# Side-chain replacements in a minibinder against a PBP-family protein

The target is a phospholipid-binding protein of the PBP family, from Rhodanobacteraceae.

Target sequence: MRTLLSTLFFVAAAVSAQAADFKLAVDAGADGGFAQRFTYDGFGCTGQNLAPALHWEGVPAKARSLALTVYDPDAPTGSGWWHWVVLDLPAASTGLPQGGALPAGAFALRNDFGDTHWGGPCPPQGDKPHRYVFTVHALDVPDLGLPADASPAKAGFMIRQHTVGTAQVTLRYGR

Starting binder sequence: RKRLEELFLELRDRVENGDPSVEEVRELLDEMIEAAGEDQGKLQFMAKLFLDAFENGDKKGMEDFYRMMEKYFAQ

Modelled complex:
Amino acid sequence: MRTLLSTLFFVAAAVSAQAADFKLAVDAGADGGFAQRFTYDGFGCTGQNLAPALHWEGVPAKARSLALTVYDPDAPTGSGWWHWVVLDLPAASTGLPQGGALPAGAFALRNDFGDTHWGGPCPPQGDKPHRYVFTVHALDVPDLGLPADASPAKAGFMIRQHTVGTAQVTLRYGR
Amino acid sequence: RKRLEELFLELRDRVENGDPSVEEVRELLDEMIEAAGEDQGKLQFMAKLFLDAFENGDKKGMEDFYRMMEKYFAQ
Repeated sequence: MRTLLSTLFFVAAAVSAQAADFKLAVDAGADGGFAQRFTYDGFGCTGQNLAPALHWEGVPAKARSLALTVYDPDAPTGSGWWHWVVLDLPAASTGLPQGGALPAGAFALRNDFGDTHWGGPCPPQGDKPHRYVFTVHALDVPDLGLPADASPAKAGFMIRQHTVGTAQVTLRYGR
Repeated sequence: RKRLEELFLELRDRVENGDPSVEEVRELLDEMIEAAGEDQGKLQFMAKLFLDAFENGDKKGMEDFYRMMEKYFAQ
């Protein structure tokens, strides 16, 4: 009887190890920040609005799709600023290339700049550096069933209802 | 929404075809924010960027604001 409990423990540990490492890396060309080419090209910002490359690994086995959000909680709007919201990413995907080309089936919502692509950092000059929170959300549904004109806030609510894991990186930018 | 669009068109006309003071521009932006409903916080933020562009003569920054508002009304 004591030997059977030890065997079950080893099986549980192996399963836990397989679920452990959902990780995100953002290649924004600077240590903890953004090289200028990834920053916005408007409202006094002089970047090139180039989407940084992203890499993720260790997606939970339960995931049926992914969502990517890029959110500035420090924008003084009462509801932050959504820089990029990508829905319906394949669960088997491992990243996005620099420039933000999306795999088949994935699409970007209209961000708070009014565009359906990456909107780079453009915090007000003189502000304390803003946080830009990149999150890949592993979801237990194959798609969220949201139309392309859904708001980022509604998408955030639906993502939360279906999330089974996240990988997150926070970058900072000030000017 | 309809009120917000009317105010936006008035703001653009005064800035591009008139010679408004900073205070006149601020007052129109405040009216737009009040008319924005659930979008008040985001418009307040964008209005700050516009006012800075106006004060500094940044025509590109003002044009960026106009385009964003036009996208908003085209939805």

Every structure and binding outcome here comes from prediction, and none has been measured.

## 1. M68W

Q: M68, on helix 4 of the binder, rests against target F43. What does tryptophan do here?

A: It is predicted to strengthen binding greatly. W68 lies against target W81 and F113 and hydrogen-bonds to the backbone of D112. The indole probably suits this aromatic patch by offering both a broad face and an NH donor. This variant becomes the template, the best design so far, on which new variants are built and against which they are judged.

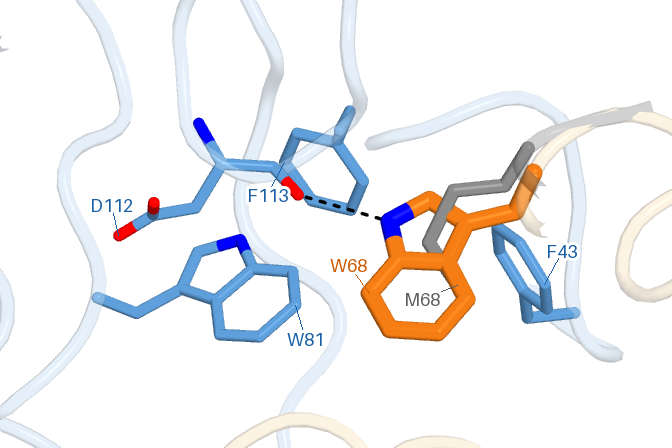
M68W near target F43, W81, D112 and F113, with the old side chain gray, the new one orange and target residues blue. Dashes in these pictures mark polar contacts in a single prediction; the description keeps to bonds found in a majority of the models.

## 2. K42W

Q: Binder K42, on helix 3, touches target T77 and W81 and forms a salt bridge with D112. How does tryptophan fare in its place?

A: Predicted affinity falls sharply, and the binder cannot be placed reliably on the target. A likely reason is that tryptophan cancels the charge pairing and puts a rigid ring where a slender chain fits.

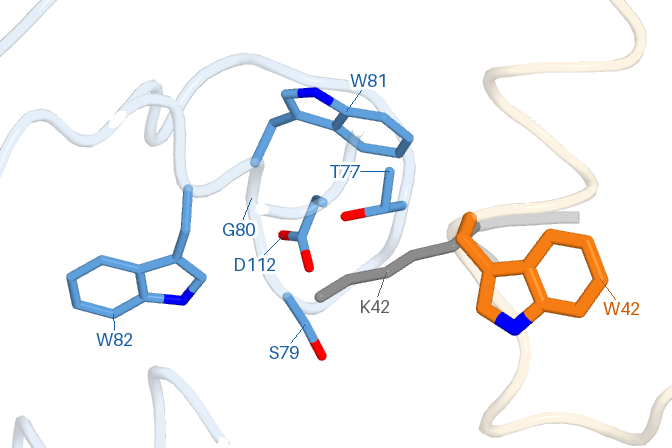
K42W with target T77, W81 and D112.

## 3. K42Y, D58T, D64L, Q75D

Q: Binder K42 pairs with target D112, and loop residue D58 grazes target G44. Binder D64, on helix 4, meets target G42 and F43, hydrogen-bonding to the latter's backbone, while the terminal Q75 touches target R110. What follows from replacing all four?

A: The variant scores far below the template, with no dependable binding arrangement. Losing the polar interactions of K42 and D64 is a plausible cause, though no replacement is tested separately.

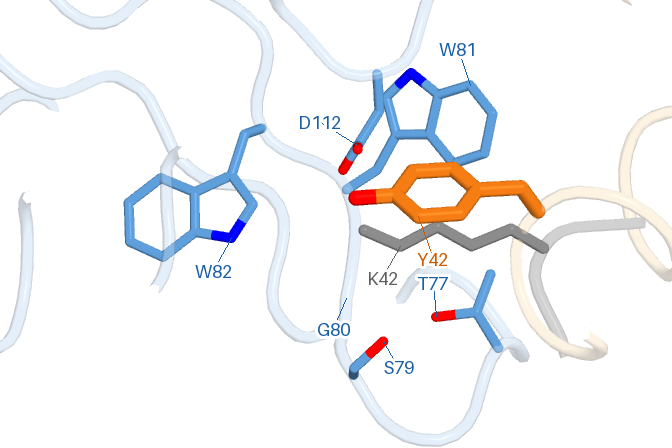
K42Y, laid onto the template's pose, near target T77, W81 and D112.

## 4. A53N

Q: Binder A53, on helix 3, has no lasting contact with the target. What happens with asparagine?

A: Predicted affinity rises sharply, and A53N joins the template. N53 hydrogen-bonds to the backbone of target F43, and binder M46 gains contact with target F113. A somewhat longer side chain may help by reaching a target loop that alanine falls short of, whether through the hydrogen bond or simply a closer fit.

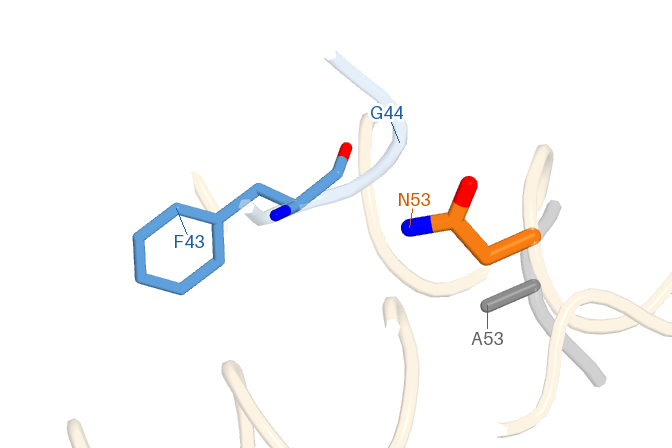
A53N beside target F43 and G44.

## 5. E16Q

Q: Binder E16, on helix 1, makes no steady target contact. Does removing its charge matter?

A: Predicted affinity is about the same, and the template stays. Q16 also lies clear of the target, which probably explains the indifference.

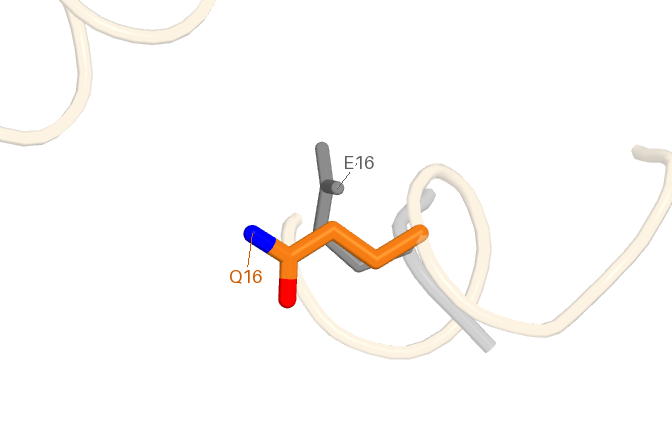
E16Q, with no target residue near enough to draw.

## 6. F45Q

Q: Binder F45, on helix 3, nestles among target A75, P76, T77, W81 and P124. How does glutamine compare?

A: It is predicted to weaken binding. Q45 keeps only target W81 and P124. Elsewhere, binder L49 gains target C122 and binder K71 loses target G114. A flexible amide probably covers the proline and tryptophan rings less well than a phenyl group does.

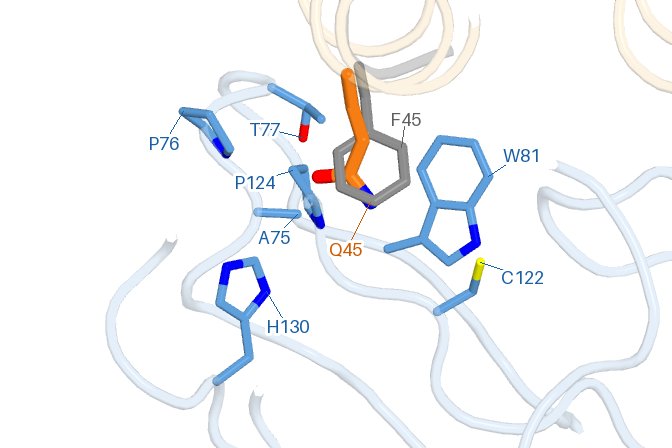
F45Q among target A75, P76, T77, W81 and P124.

## 7. E10K

Q: Binder E10, on helix 1, has no regular partner on the target. What does reversing its charge do?

A: The variant scores level with the template and is not kept. K10 finds no partner either, so its charge seems too remote to matter.

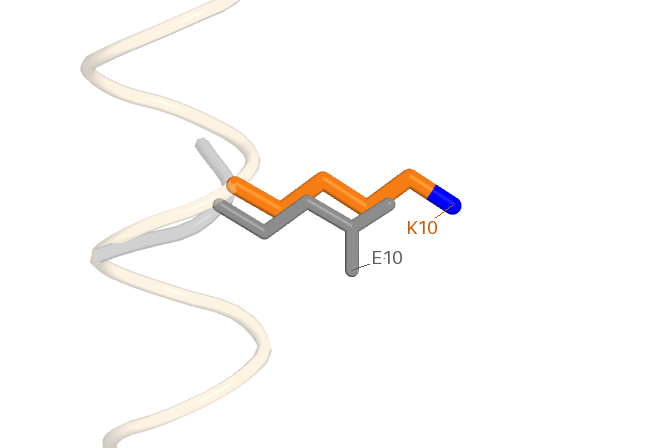
E10K, with no target residue within drawing range.

## 8. Q44F, K48R, L49D, D64E

Q: On binder helix 3, Q44 brushes target P76, K48 and L49 lean on target P124, and K48 forms a salt bridge with target D127. Binder D64 bonds to the target F43 backbone. How do these four replacements fare?

A: Predicted affinity is much lower, and no trustworthy complex emerges. L49D may bury a charge against nonpolar surface, and the longer E64 may misplace a hydrogen bond, but their effects cannot be separated from the rest.

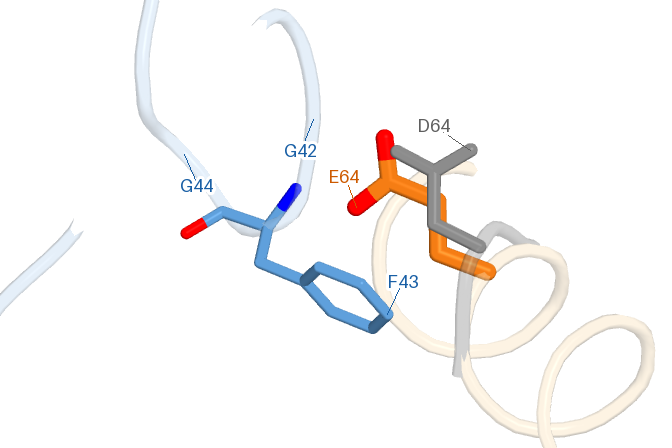
D64E beside target G42, F43 and G44.

## 9. K48I, N53L, D64W, F65Y

Q: Binder K48 pairs with target D127. Binder N53 and D64 both bond to the backbone of target F43, a residue that binder F65, on helix 4, only skims. What is the effect of this set?

A: The variant is expected to be a far weaker binder, and its position on the target is uncertain. Giving up a salt bridge and the bonds to F43 together, while adding bulk at 64, could account for this.

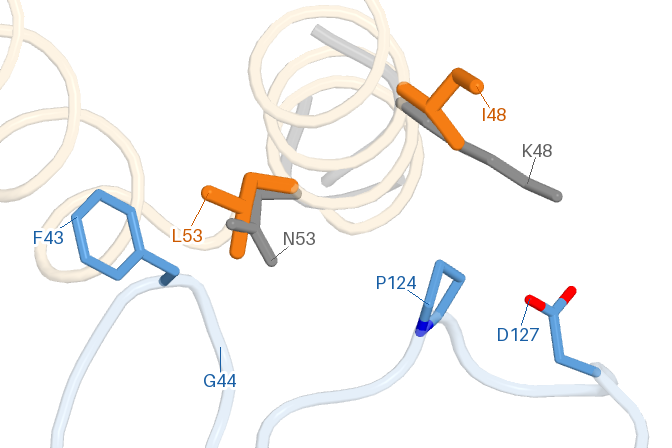
K48I and N53L, laid onto the template's pose, with target F43, G44, P124 and D127.

## 10. Q44K, F45N, D52Q, K71R

Q: On binder helix 3, Q44 grazes target P76, F45 covers the patch around target W81, and D52 just reaches target Q125. On helix 4, K71 touches target G114 and pairs with D115. What do these replacements do together?

A: Predicted affinity hardly moves, so the template stands. K44 remains marginal, and N45 keeps only target P76 and W81. Q52 settles against target P124 and Q125, bonding to the Q125 backbone, while binder L49 gains target C122. R71 bonds to the target F113 backbone but approaches the like-charged R110. These new contacts may offset the loss of the phenyl ring.

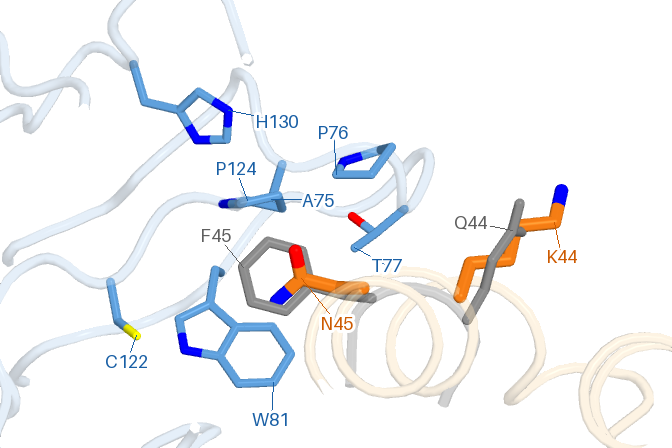
F45N and Q44K with target P76, T77, W81 and P124.

## 11. N53V

Q: Binder N53 hydrogen-bonds to the target F43 backbone. What happens with valine, whose side chain cannot?

A: The variant scores about even with the template and is not adopted. V53 lightly brushes target F43 and G44, and binder M46 loses target F113. The hydrogen bond thus appears dispensable, and being a little larger than alanine may be what counts.

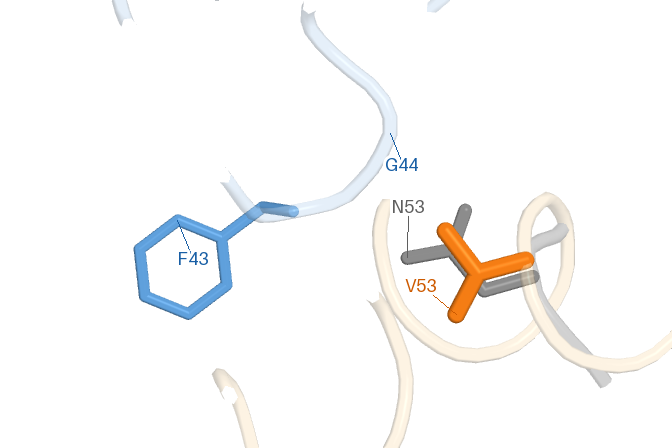
N53V beside target F43 and G44.

## 12. R26E, M46L, D58N, W68Y

Q: Binder R26, on helix 2, has no steady contact, and D58 grazes target G44. Binder M46, on helix 3, and W68 both meet target F43, W81 and F113, with W68 also bonding to the D112 backbone. How does this combination fare?

A: Predicted affinity falls. L46 loses target F113, Y68 loses target W81 and the hydrogen bond, and binder K71 parts from target G114 and D115. E26 and N58 add nothing new. Thinner coverage of the aromatic patch is a likely cause, though the blame cannot be assigned to one replacement.

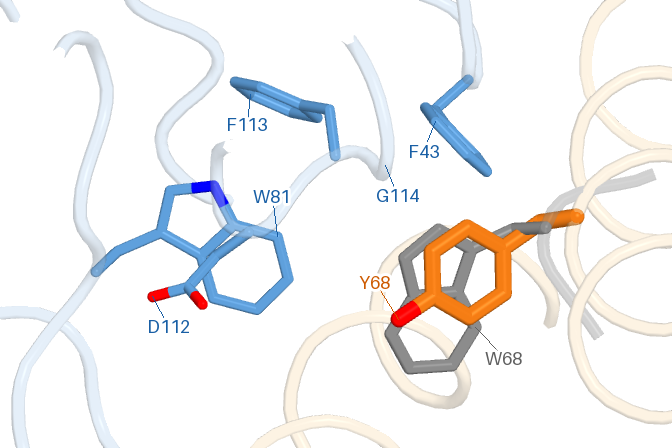
W68Y with target F43, W81, D112 and F113.

## 13. F45I, K48Y, D52H, K71N

Q: Binder F45 spans target residues including P76, W81 and P124, and binder D52 skims target Q125. Binder K48 and K71 pair with target D127 and D115, respectively. What comes of replacing them?

A: The set is predicted to weaken binding greatly. I45 holds only target P76, Y48 keeps target P124, and H52 and N71 make only glancing contact. Binder M46, L49 and W68 also lose target F113, P124 and W81, respectively. With the phenyl ring and these salt bridges gone, the whole interface seems to loosen.

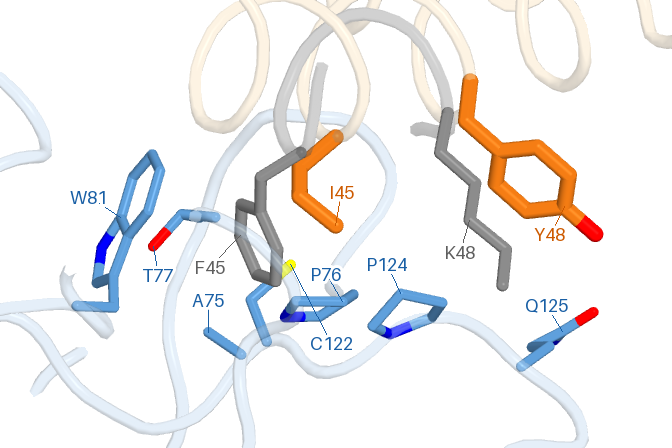
F45I and K48Y with target P76, W81, P124 and Q125.

## 14. M46L

Q: Binder M46 lies against target F43, W81 and F113. What does leucine do as the sole replacement?

A: This variant scores below the template. L46 misses target F113, binder W68 loses target W81, and binder K71 loses target G114. Since N53V sheds the same F113 contact at no evident cost, the trouble may be that branched leucine also unsettles its neighbours.

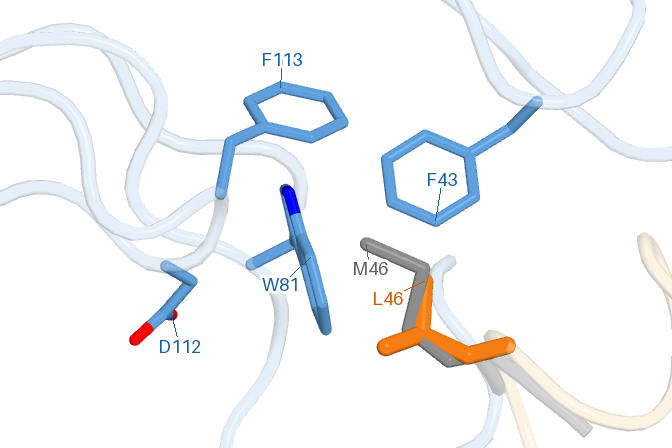
M46L with target F43, W81 and F113.

## 15. D52Q, N53T, E63N, K71R

Q: Binder D52 grazes target Q125, N53 bonds to the target F43 backbone, and E63, on helix 4, has no steady contact. Binder K71 touches target G114 and pairs with D115. Where does this variant land?

A: It is expected to be a stronger binder, and all four replacements enter the template. Q52 lies along target P124 and Q125 and bonds to the Q125 backbone, while binder L49 gains target C122. R71 trades the salt bridge for a bond to the target F113 backbone, close to the positive R110. T53 only brushes target F43 and G44, and N63 stays clear.

The new backbone bonds plausibly drive the gain, although no replacement is isolated. They also appear in variant 10, where the loss of F45 may mask their benefit.

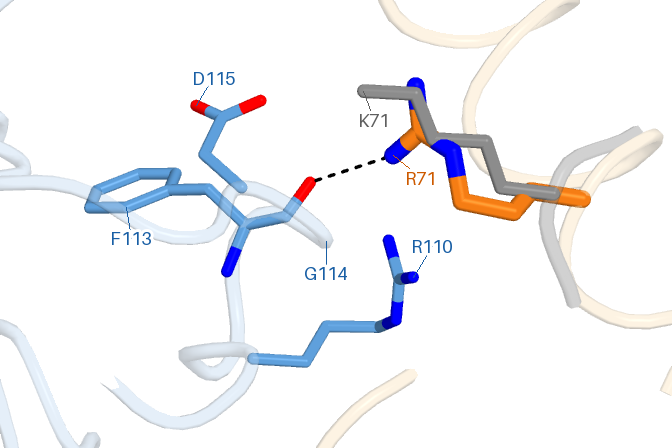
K71R with target R110, F113, G114 and D115.

## 16. K42S, D58H, D64L, W68F

Q: Binder K42 pairs with target D112, D58 skims target G44, and D64 bonds to the target F43 backbone. Binder W68 covers the aromatic patch and bonds to the target D112 backbone. What results from these replacements?

A: Predicted affinity falls steeply, leaving no reliable model of the complex. The new side chains at 42, 64 and 68 cannot reproduce those polar interactions, and their combined loss is probably to blame.

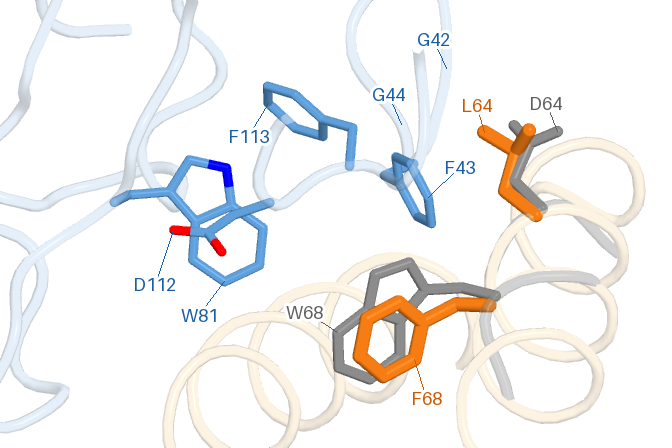
D64L and W68F, laid onto the template's pose, with target G42, F43, W81, D112 and F113.

## 17. L49Q

Q: Binder L49 sits against target F43, C122 and P124. How does a polar side chain of similar size fare?

A: Predicted affinity is lower. Q49 keeps target P124 and bonds to the C122 backbone but leaves F43. Binder Q52 loses target P124, binder F45 gains target P76, and binder K60 exchanges its backbone bond to target D41 for a salt bridge. The new hydrogen bond apparently does not repay the lost nonpolar contact and the cost of stripping water from an amide.

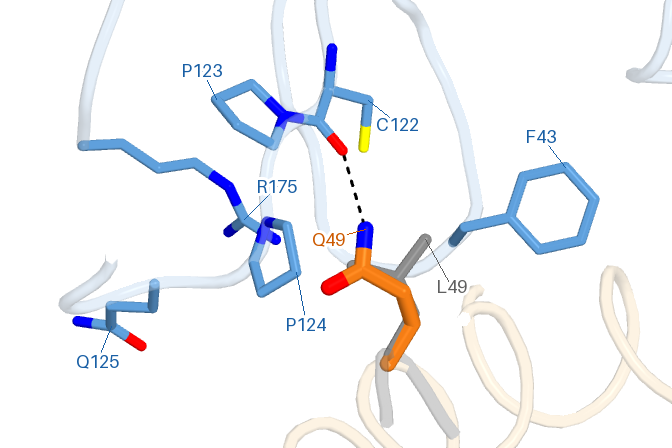
L49Q with target F43, C122 and P124.

## 18. D58L

Q: D58, in a binder loop, makes only fleeting contact with target G44. What does leucine do here?

A: It is predicted to weaken binding, so D58 stays. L58 grazes target G44 much as aspartate does, and the contacts do not explain the drop.

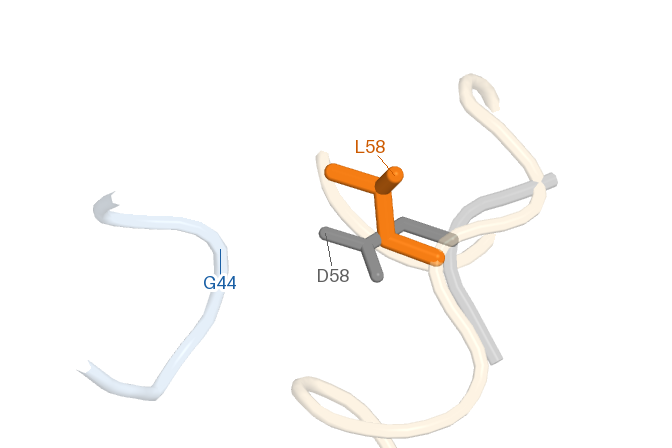
D58L beside target G44.

## The final design and what the target favors

The best design overall is variant 15, which scores far above the start and differs from it by D52Q, A53T, E63N, M68W and K71R.

Final binder sequence: RKRLEELFLELRDRVENGDPSVEEVRELLDEMIEAAGEDQGKLQFMAKLFLQTFENGDKKGMNDFYRWMERYFAQ

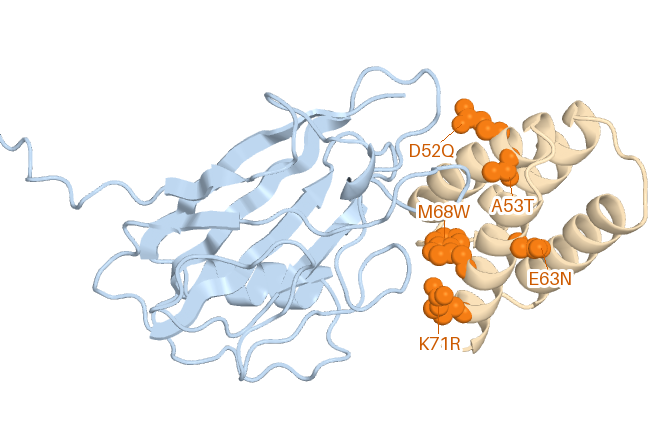
The final complex, with the target pale blue, the binder pale orange and side chains that differ from the start as orange spheres.

The predictions favor a nonpolar core presented by binder helices 3 and 4. Tryptophan at 68 and unbranched methionine at 46 cover target F43, W81 and F113. Phenylalanine at 45 and leucine at 49 extend that core toward target P124.

Around the core, they favor polar side chains that meet the target's loops. Binder K42 and K48 pair with target D112 and D127, while binder Q52, K60, D64 and R71 bond to the backbones of target Q125, D41, F43 and F113, respectively. Of these, only position 42 is varied alone, so support for the others is less direct. Position 53 appears to want a modest side chain larger than alanine, such as asparagine, valine or threonine. The charge changes tried at 10 and 16 make little difference.

The predictions argue against tryptophan at 42, glutamine at 45 or 49, leucine at 46 or 58, and combinations that strip several polar anchors at once. Every variant replacing D64 scores far lower, always alongside other replacements, so aspartate is the cautious choice there.